The target is the colicin D immunity protein domain-containing protein from Opitutus sp. ER46.

Target sequence: MSRPLGILEEGKMKKIHKDCIKKYIELIGQYDSGDIDASAFEVLYIRKFKRESIDLPKDVFEELDRLFGDVDAYSPDDRDRVIGSIDEGALRMSAKRTLSALRLVCGIT

Starting nanobody, numbered sequentially along the chain: QVQLQESGGGLVQAGGSLRLSCAVSGINLSFHKMYWYRQAPGKQRELVAIIRSFGRADYADSAKGRFTISRDNTKNTVYLQMDNLKPEDTAVYYCNAREGYDEYWGQGTQVTVSS

The predicted pose of the binder on its target:
Amino acid sequence: MSRPLGILEEGKMKKIHKDCIKKYIELIGQYDSGDIDASAFEVLYIRKFKRESIDLPKDVFEELDRLFGDVDAYSPDDRDRVIGSIDEGALRMSAKRTLSALRLVCGIT
Amino acid sequence: QVQLQESGGGLVQAGGSLRLSCAVSGINLSFHKMYWYRQAPGKQRELVAIIRSFGRADYADSAKGRFTISRDNTKNTVYLQMDNLKPEDTAVYYCNAREGYDEYWGQGTQVTVSS
């Protein structure tokens, strides 16, 4: 299996899950495209993920949780590197990975 | 309108313990990273610990194994438990929060460890 989210067959996902995932795609896409910066993305993603009430498929939740870990570890401030923070380059790569995975799950190219 | 207020500092003998508190108003700890810094006389302010928004803690090497950062979201308060204190831990301790482009500091609390 080469996909990071495991197996969610195209077209079998519930509408409520698909609608929820599309909102993450929208937010992560805004960051990936440069429409919002890393600081705005951090605030918005943390709030959205911590407030998530939809019981998402396990593989989708795990991918969103992985991105959350990187968002939470991100800092623009070099003072934080001594405690294992990541820089924006690493954050951007992580967000792009998640964006691609979510688009695949929802059948978006 | 964001306010951070440290307390719990004082004089303690080497080997002793102190618990610092940082009372926070104007932001919700559930969504923010919180930091402890310290500054000894004549030295630069240095990072001691972070508690991240999901509760993961990370520590500078000088604090590992002796200090524990924690929080209570119902009291909107961050703590620094400091055990096995050494004279070199003598400093003013500050809590710090960041939100977007804004950075907030408390006024600090003095910790003095006597030998």
């Amino acid at each position: 299996m080469s996909r990071p989210l495991g197996i969610l067959e195209e077209g079998k996902m519930k509408k409520i899950h698909k609608d929820c995932i599309k909102k993450y795609i929208e937010l992560i896409g805004q960051y990936d495209s440069g429409d919002i910066d890393a600081s705005a993305f951090e605030v918005l993603y943390i709030r959205k993920f911590k407030r998530e009430s939809i019981d998402l498929p396990k593989d989708v939740f795990e991918e969103l949780d992985r991105l959350f870990g990187d968002v939470d570890a991100y800092s623009p401030d070099d003072r934080d590197r001594v405690i294992g923070s990541i820089d924006e380059g690493a954050l951007r790569m992580s967000a792009k990975r998640t964006l691609s995975a979510l688009r695949l799950v929802c059948g978006i190219t | 309108q964001v306010q951070l207020q440290e307390s719990g500092g004082g004089l303690v003998q080497a080997g002793g313990s102190l618990r610092l508190s940082c009372a926070v108003s104007g932001i919700n700890l559930s969504f923010h990273k919180m930091y402890w810094y310290r500054q000894a006389p004549g030295k630069q302010r240095e990072l001691v610990a972070i508690i991240r928004s999901f509760g993961r803690a990370d520590y500078a090497d000088s604090a590992k194994g002796r200090f524990t950062i924690s929080r209570d979201n119902t009291k909107n308060t961050v703590y620094l438990q400091m055990d096995n204190l050494k004279p070199e831990d003598t400093a003013v301790y500050y809590c710090n929060a960041r939100e977007g482009y804004d950075e907030y500091w408390g006024q600090g609390t003095q910790v003095t460890v006597s030998s």

All structures and binding outcomes here are computational predictions, and none has been measured.

## Candidate 1: E103Q

In the starting design, our first parent, CDR3 residue E103 forms a salt bridge with target R79 but lies near the like-charged D77. E103Q leaves predicted affinity about the same, so the parent stays. Glutamine makes no steady contact, and CDR2 trades contacts with target I83 for hydrogen bonds to G84 and S85. Losing an attraction and a repulsion together may roughly cancel.

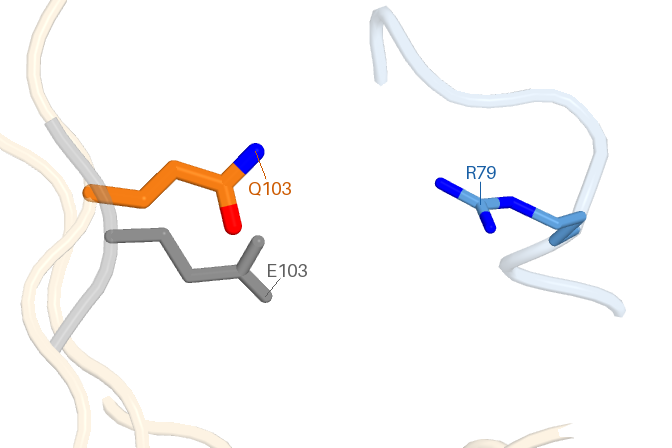
E103Q near target R79, with the old side chain gray, the new one orange and target residues blue. Here and below, any dashes link polar atoms that lie close in one sampled model; the text counts only contacts that most of the models share.

## Candidate 2: R52K

R52, in CDR2, hydrogen-bonds to the backbone of target D72 and I83. With R52K, predicted affinity falls, and the complex cannot be modelled reliably. Lysine keeps the charge, but probably cannot replace arginine's broad array of hydrogen-bond donors.

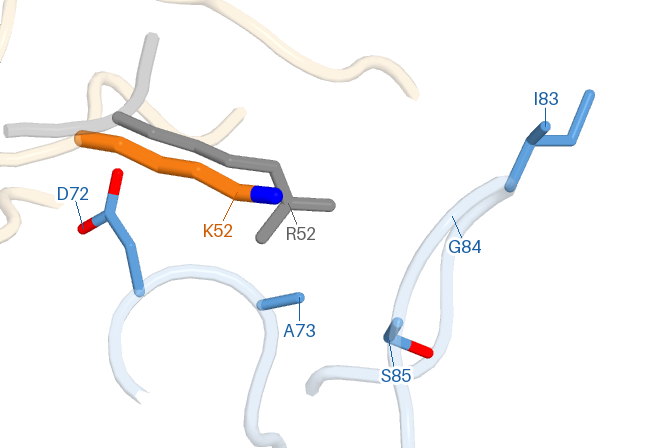
R52K beside target D72, A73 and I83 to S85.

## Candidate 3: F31L, Y59R, R98H

In CDR1, F31 rests against target R47, K50 and R51. CDR2's Y59 grazes I83, and CDR3's R98 pairs with D77 and D80, close to R79. Together, F31L, Y59R and R98H are expected to hurt. No dependable structure emerges, and we cannot assign blame among the three.

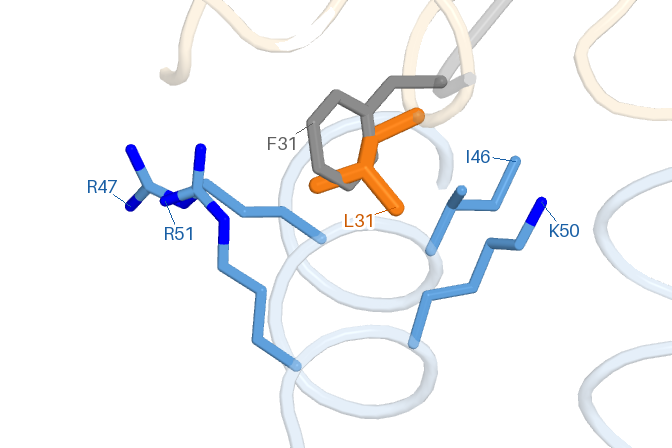
F31L with target I46, R47, K50 and R51.

## Candidate 4: S30I

The backbone of S30, in CDR1, hydrogen-bonds to target K50. S30I raises predicted affinity greatly and becomes the parent. The backbone bond remains, and binder E99 now touches target V43. These contacts do little to explain so large a gain; isoleucine may favor a useful loop shape.

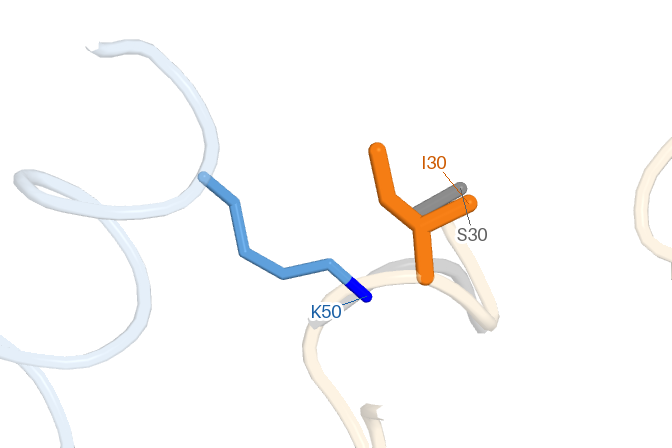
S30I next to target K50.

## Candidate 5: E99A

CDR3's E99 touches target V43 and forms a salt bridge with R47. Predicted affinity holds steady with E99A, and the parent is kept. Alanine only brushes target E42 and V43, while the backbone of binder G100 gains a hydrogen bond to E42. The salt bridge seems dispensable, or the new bond compensates.

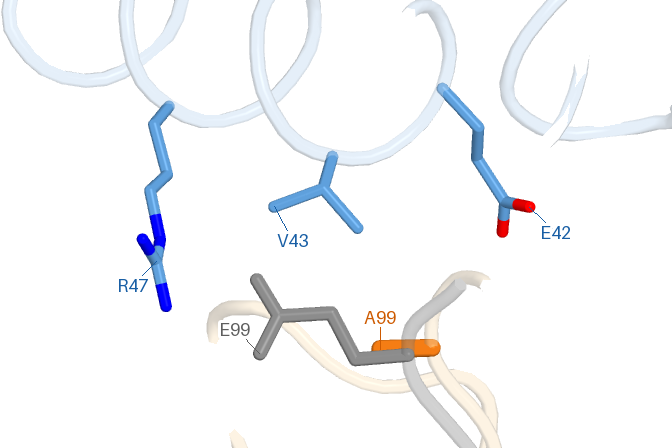
E99A among target E42, V43 and R47.

## Candidate 6: R52Y, F54L, R98F

R52 now hydrogen-bonds to target S85 and the backbone of D72 and A73. Its CDR2 neighbor F54 touches F68, and R98 pairs with D77 and D80. Combining R52Y, F54L and R98F makes predicted affinity fall sharply. The binding geometry is uncertain, but removing two positive charges from an acidic surface is a plausible cause.

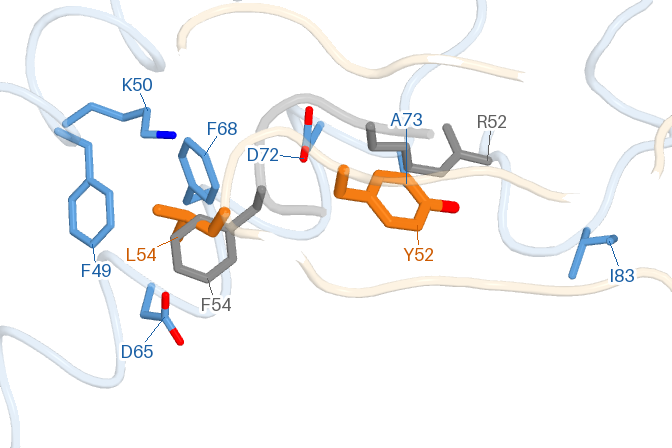
R52Y and F54L with target residues including F68, D72 and I83.

## Candidate 7: G100S

G100, in CDR3, lies just within reach of target S39, E42 and V43. G100S is expected to hurt badly. No trustworthy complex is obtained. Perhaps a side chain has no room here, or the loop needs backbone angles that only glycine adopts easily.

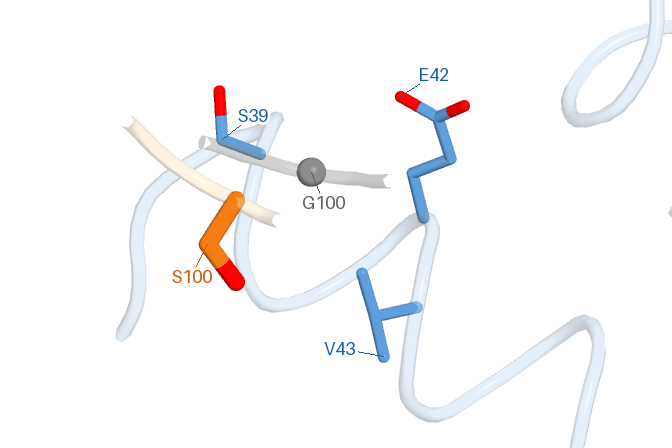
G100S facing target S39, E42 and V43.

## Candidate 8: S53T, R98K, E99A

CDR2's S53 hydrogen-bonds to target D72, and through its backbone to K50 and D72. R98 pairs with D77 and D80 near R79, and E99 contacts V43 and R47. With S53T, R98K and E99A, predicted affinity rises, and all three carry forward.

Threonine keeps the hydrogen bonds and adds close contact with target I46 and D72. K98 pairs with D80 alone and avoids R79, although binder E103 loses its R79 salt bridge and Y35 its D80 contact. E99A alone was neutral, so the added methyl group or the reduced repulsion may be responsible.

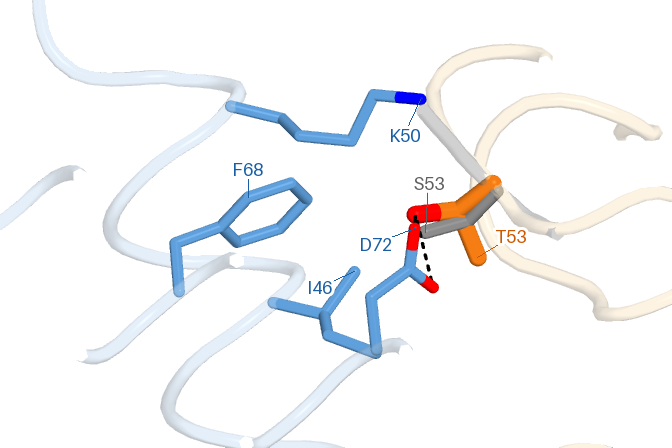
S53T amid target I46, K50, F68 and D72.

## Candidate 9: D58E

D58, in CDR2, sits against target V82. Lengthening it with D58E lowers predicted affinity. Glutamate touches both V82 and G84, so an added contact need not be a gain. The shorter side chain may fit this target loop better, though the contacts do not show why.

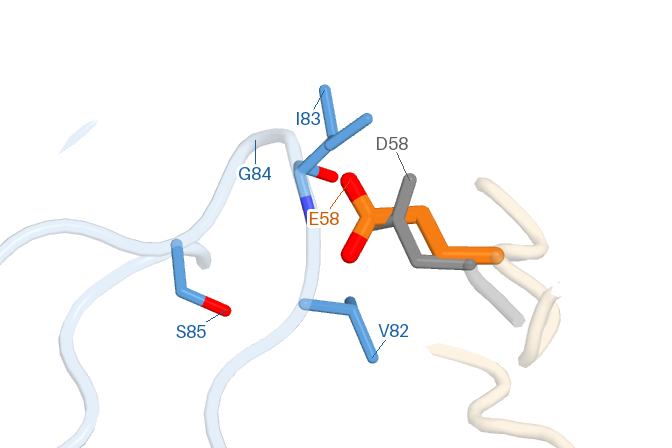
D58E along target V82 to S85.

## Candidate 10: K33S

CDR1's K33 forms a salt bridge with target E42 and hydrogen-bonds to the backbone of V71, D72 and Y74. Predicted affinity falls steeply with K33S. Serine makes only a glancing contact with D72. This site apparently needs a long side chain that places a positive charge among several oxygen atoms.

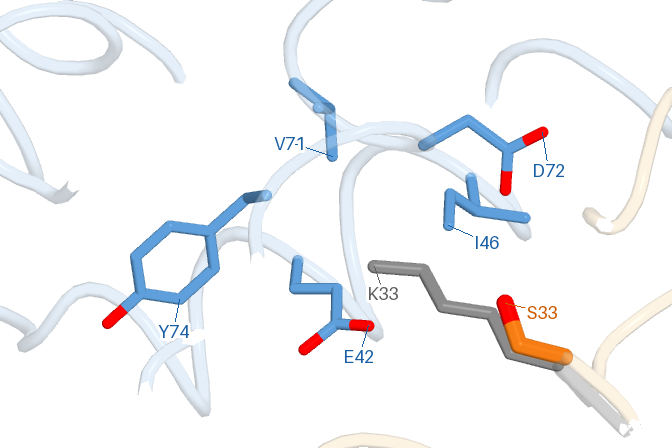
K33S with target E42, I46, V71, D72 and Y74.

## Candidate 11: I30V, D58Q, G100P

I30 holds a backbone bond to target K50, D58 touches V82, and G100 skims S39, E42 and V43. The set I30V, D58Q and G100P is expected to hurt severely. The nanobody cannot be placed with confidence. Losing glycine is a reasonable suspect, given G100S, but the other mutations may contribute.

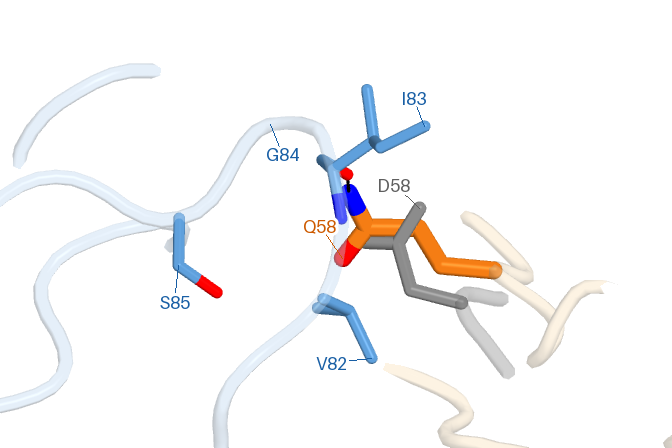
D58Q near target V82 to S85.

## Candidate 12: I30R, T53V, Y101R

I30 bonds to target K50, T53 offers its hydroxyl to D72, and CDR3's Y101 hydrogen-bonds to D37 while lying against S39. Predicted affinity falls with I30R, T53V and Y101R.

R30 bonds to the backbone of target K50 but brings like charges together. V53 gains contact with K50 and F68 yet lacks the hydroxyl, and R101 scarcely reaches D37 and S39. Binder K33 also loses its bond to V71. Any of these changes could matter.

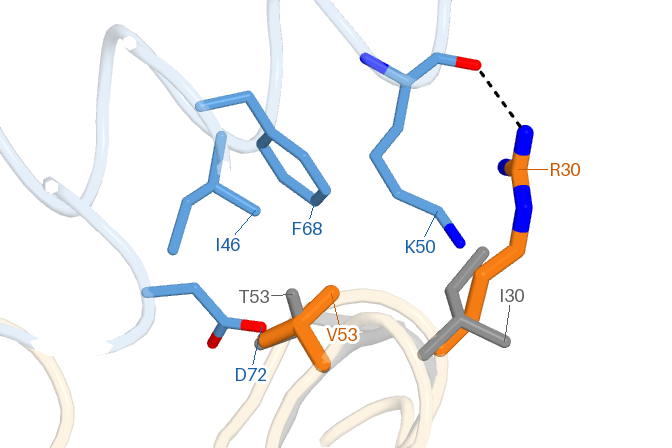
T53V and I30R with target I46, K50, F68 and D72.

## Candidate 13: I30M, K33N, F54L

I30 bonds to target K50, K33 engages E42 and nearby backbone, and F54 touches F68. I30M, K33N and F54L together bring a large fall in predicted affinity. The new contacts cannot be read reliably. As with K33S, losing the lysine could be enough, although it is not isolated here.

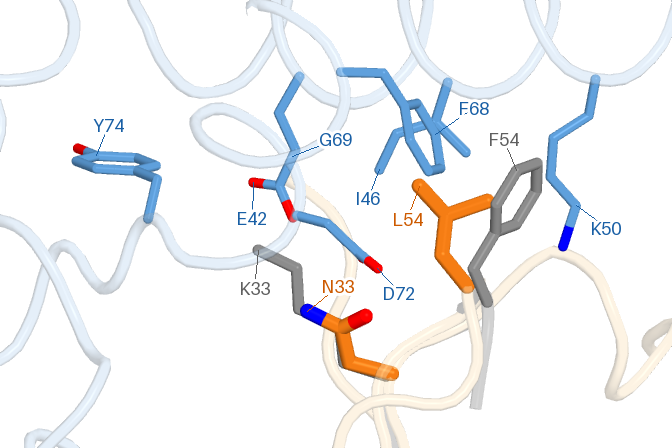
K33N and F54L laid onto the parent's pose, with target residues including E42, F68 and D72.

## Candidate 14: F54S

F54 leans on target F68, and its backbone hydrogen-bonds to D72. F54S is expected to help, and it becomes the parent. Serine keeps both interactions and adds a side-chain hydrogen bond to D72, while binder T53 sits less closely against that residue. A small donor seems more useful here than an aromatic ring.

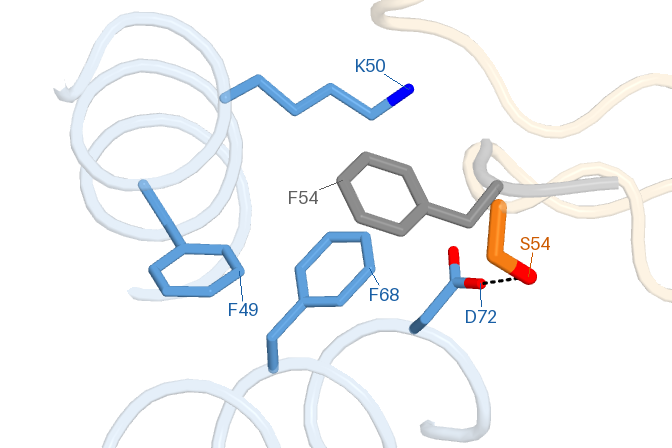
F54S with target F49, K50, F68 and D72.

## Candidate 15: R52G, D58E, K98R

R52 bonds to target D72, A73 and S85, D58 touches V82, and K98 pairs with D80. Under R52G, D58E and K98R, predicted affinity falls. Glycine gives up the hydrogen bonds, E58 again reaches G84, and R98 keeps the D80 salt bridge. D58E was already unfavorable alone, and losing R52 probably costs something too.

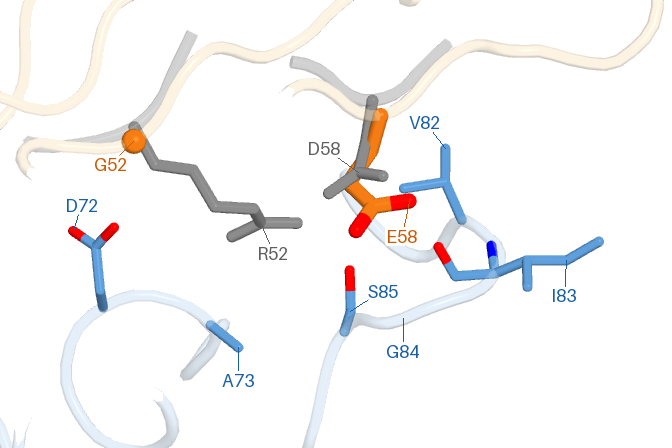
R52G and D58E with target D72, A73 and V82 to S85.

## Candidate 16: S54D

S54 touches target F68 and hydrogen-bonds to D72 through both backbone and side chain. S54D is expected to hurt. Aspartate keeps the backbone bond and the F68 contact, but puts a negative charge beside D72. Repulsion and the lost hydroxyl likely outweigh a new bond from binder R56 to the backbone of target G69.

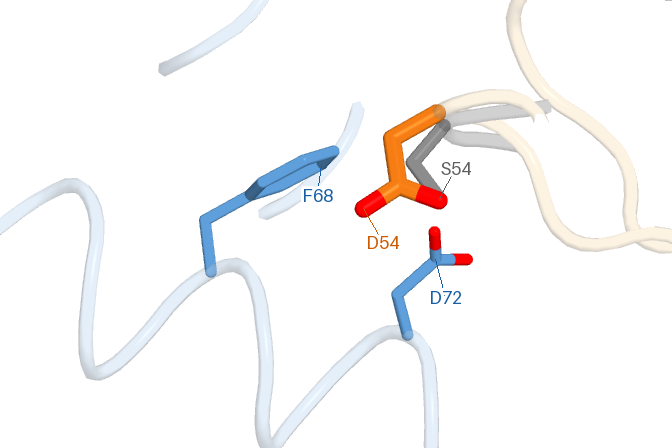
S54D beside target F68 and D72.

## What the predictions favor

The best design is candidate 14. It carries S30I, S53T, F54S, R98K and E99A, and its predicted affinity is far above that of the start.

Final sequence: QVQLQESGGGLVQAGGSLRLSCAVSGINLIFHKMYWYRQAPGKQRELVAIIRTSGRADYADSAKGRFTISRDNTKNTVYLQMDNLKPEDTAVYYCNAKAGYDEYWGQGTQVTVSS

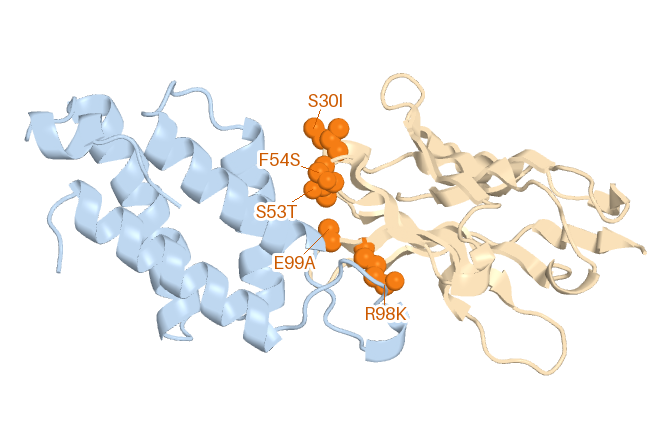
The final complex, with the target pale blue, the binder pale orange and the mutated side chains as orange spheres.

The predictions favor a binder that surrounds target D72 and its neighboring backbone with hydrogen-bond donors. Keep lysine at binder position 33, which also pairs with target E42, and arginine at 52. Small hydroxyl side chains suit 53 and 54, though threonine's benefit at 53 is seen only in combination.

Around this center, isoleucine is favored over serine at binder position 30, aspartate over glutamate at 58, and glycine at 100. In the final model, K98 and framework residues Y37 and L47 meet target D80, while the rings of F31 and Y101 rest by target K50 and D37, respectively; none of these is tested alone. The acids at binder positions 99 and 103 each appear dispensable.

Avoid shortening K33, replacing R52 even with lysine, adding a side chain at 100, or placing a negative charge next to target D72.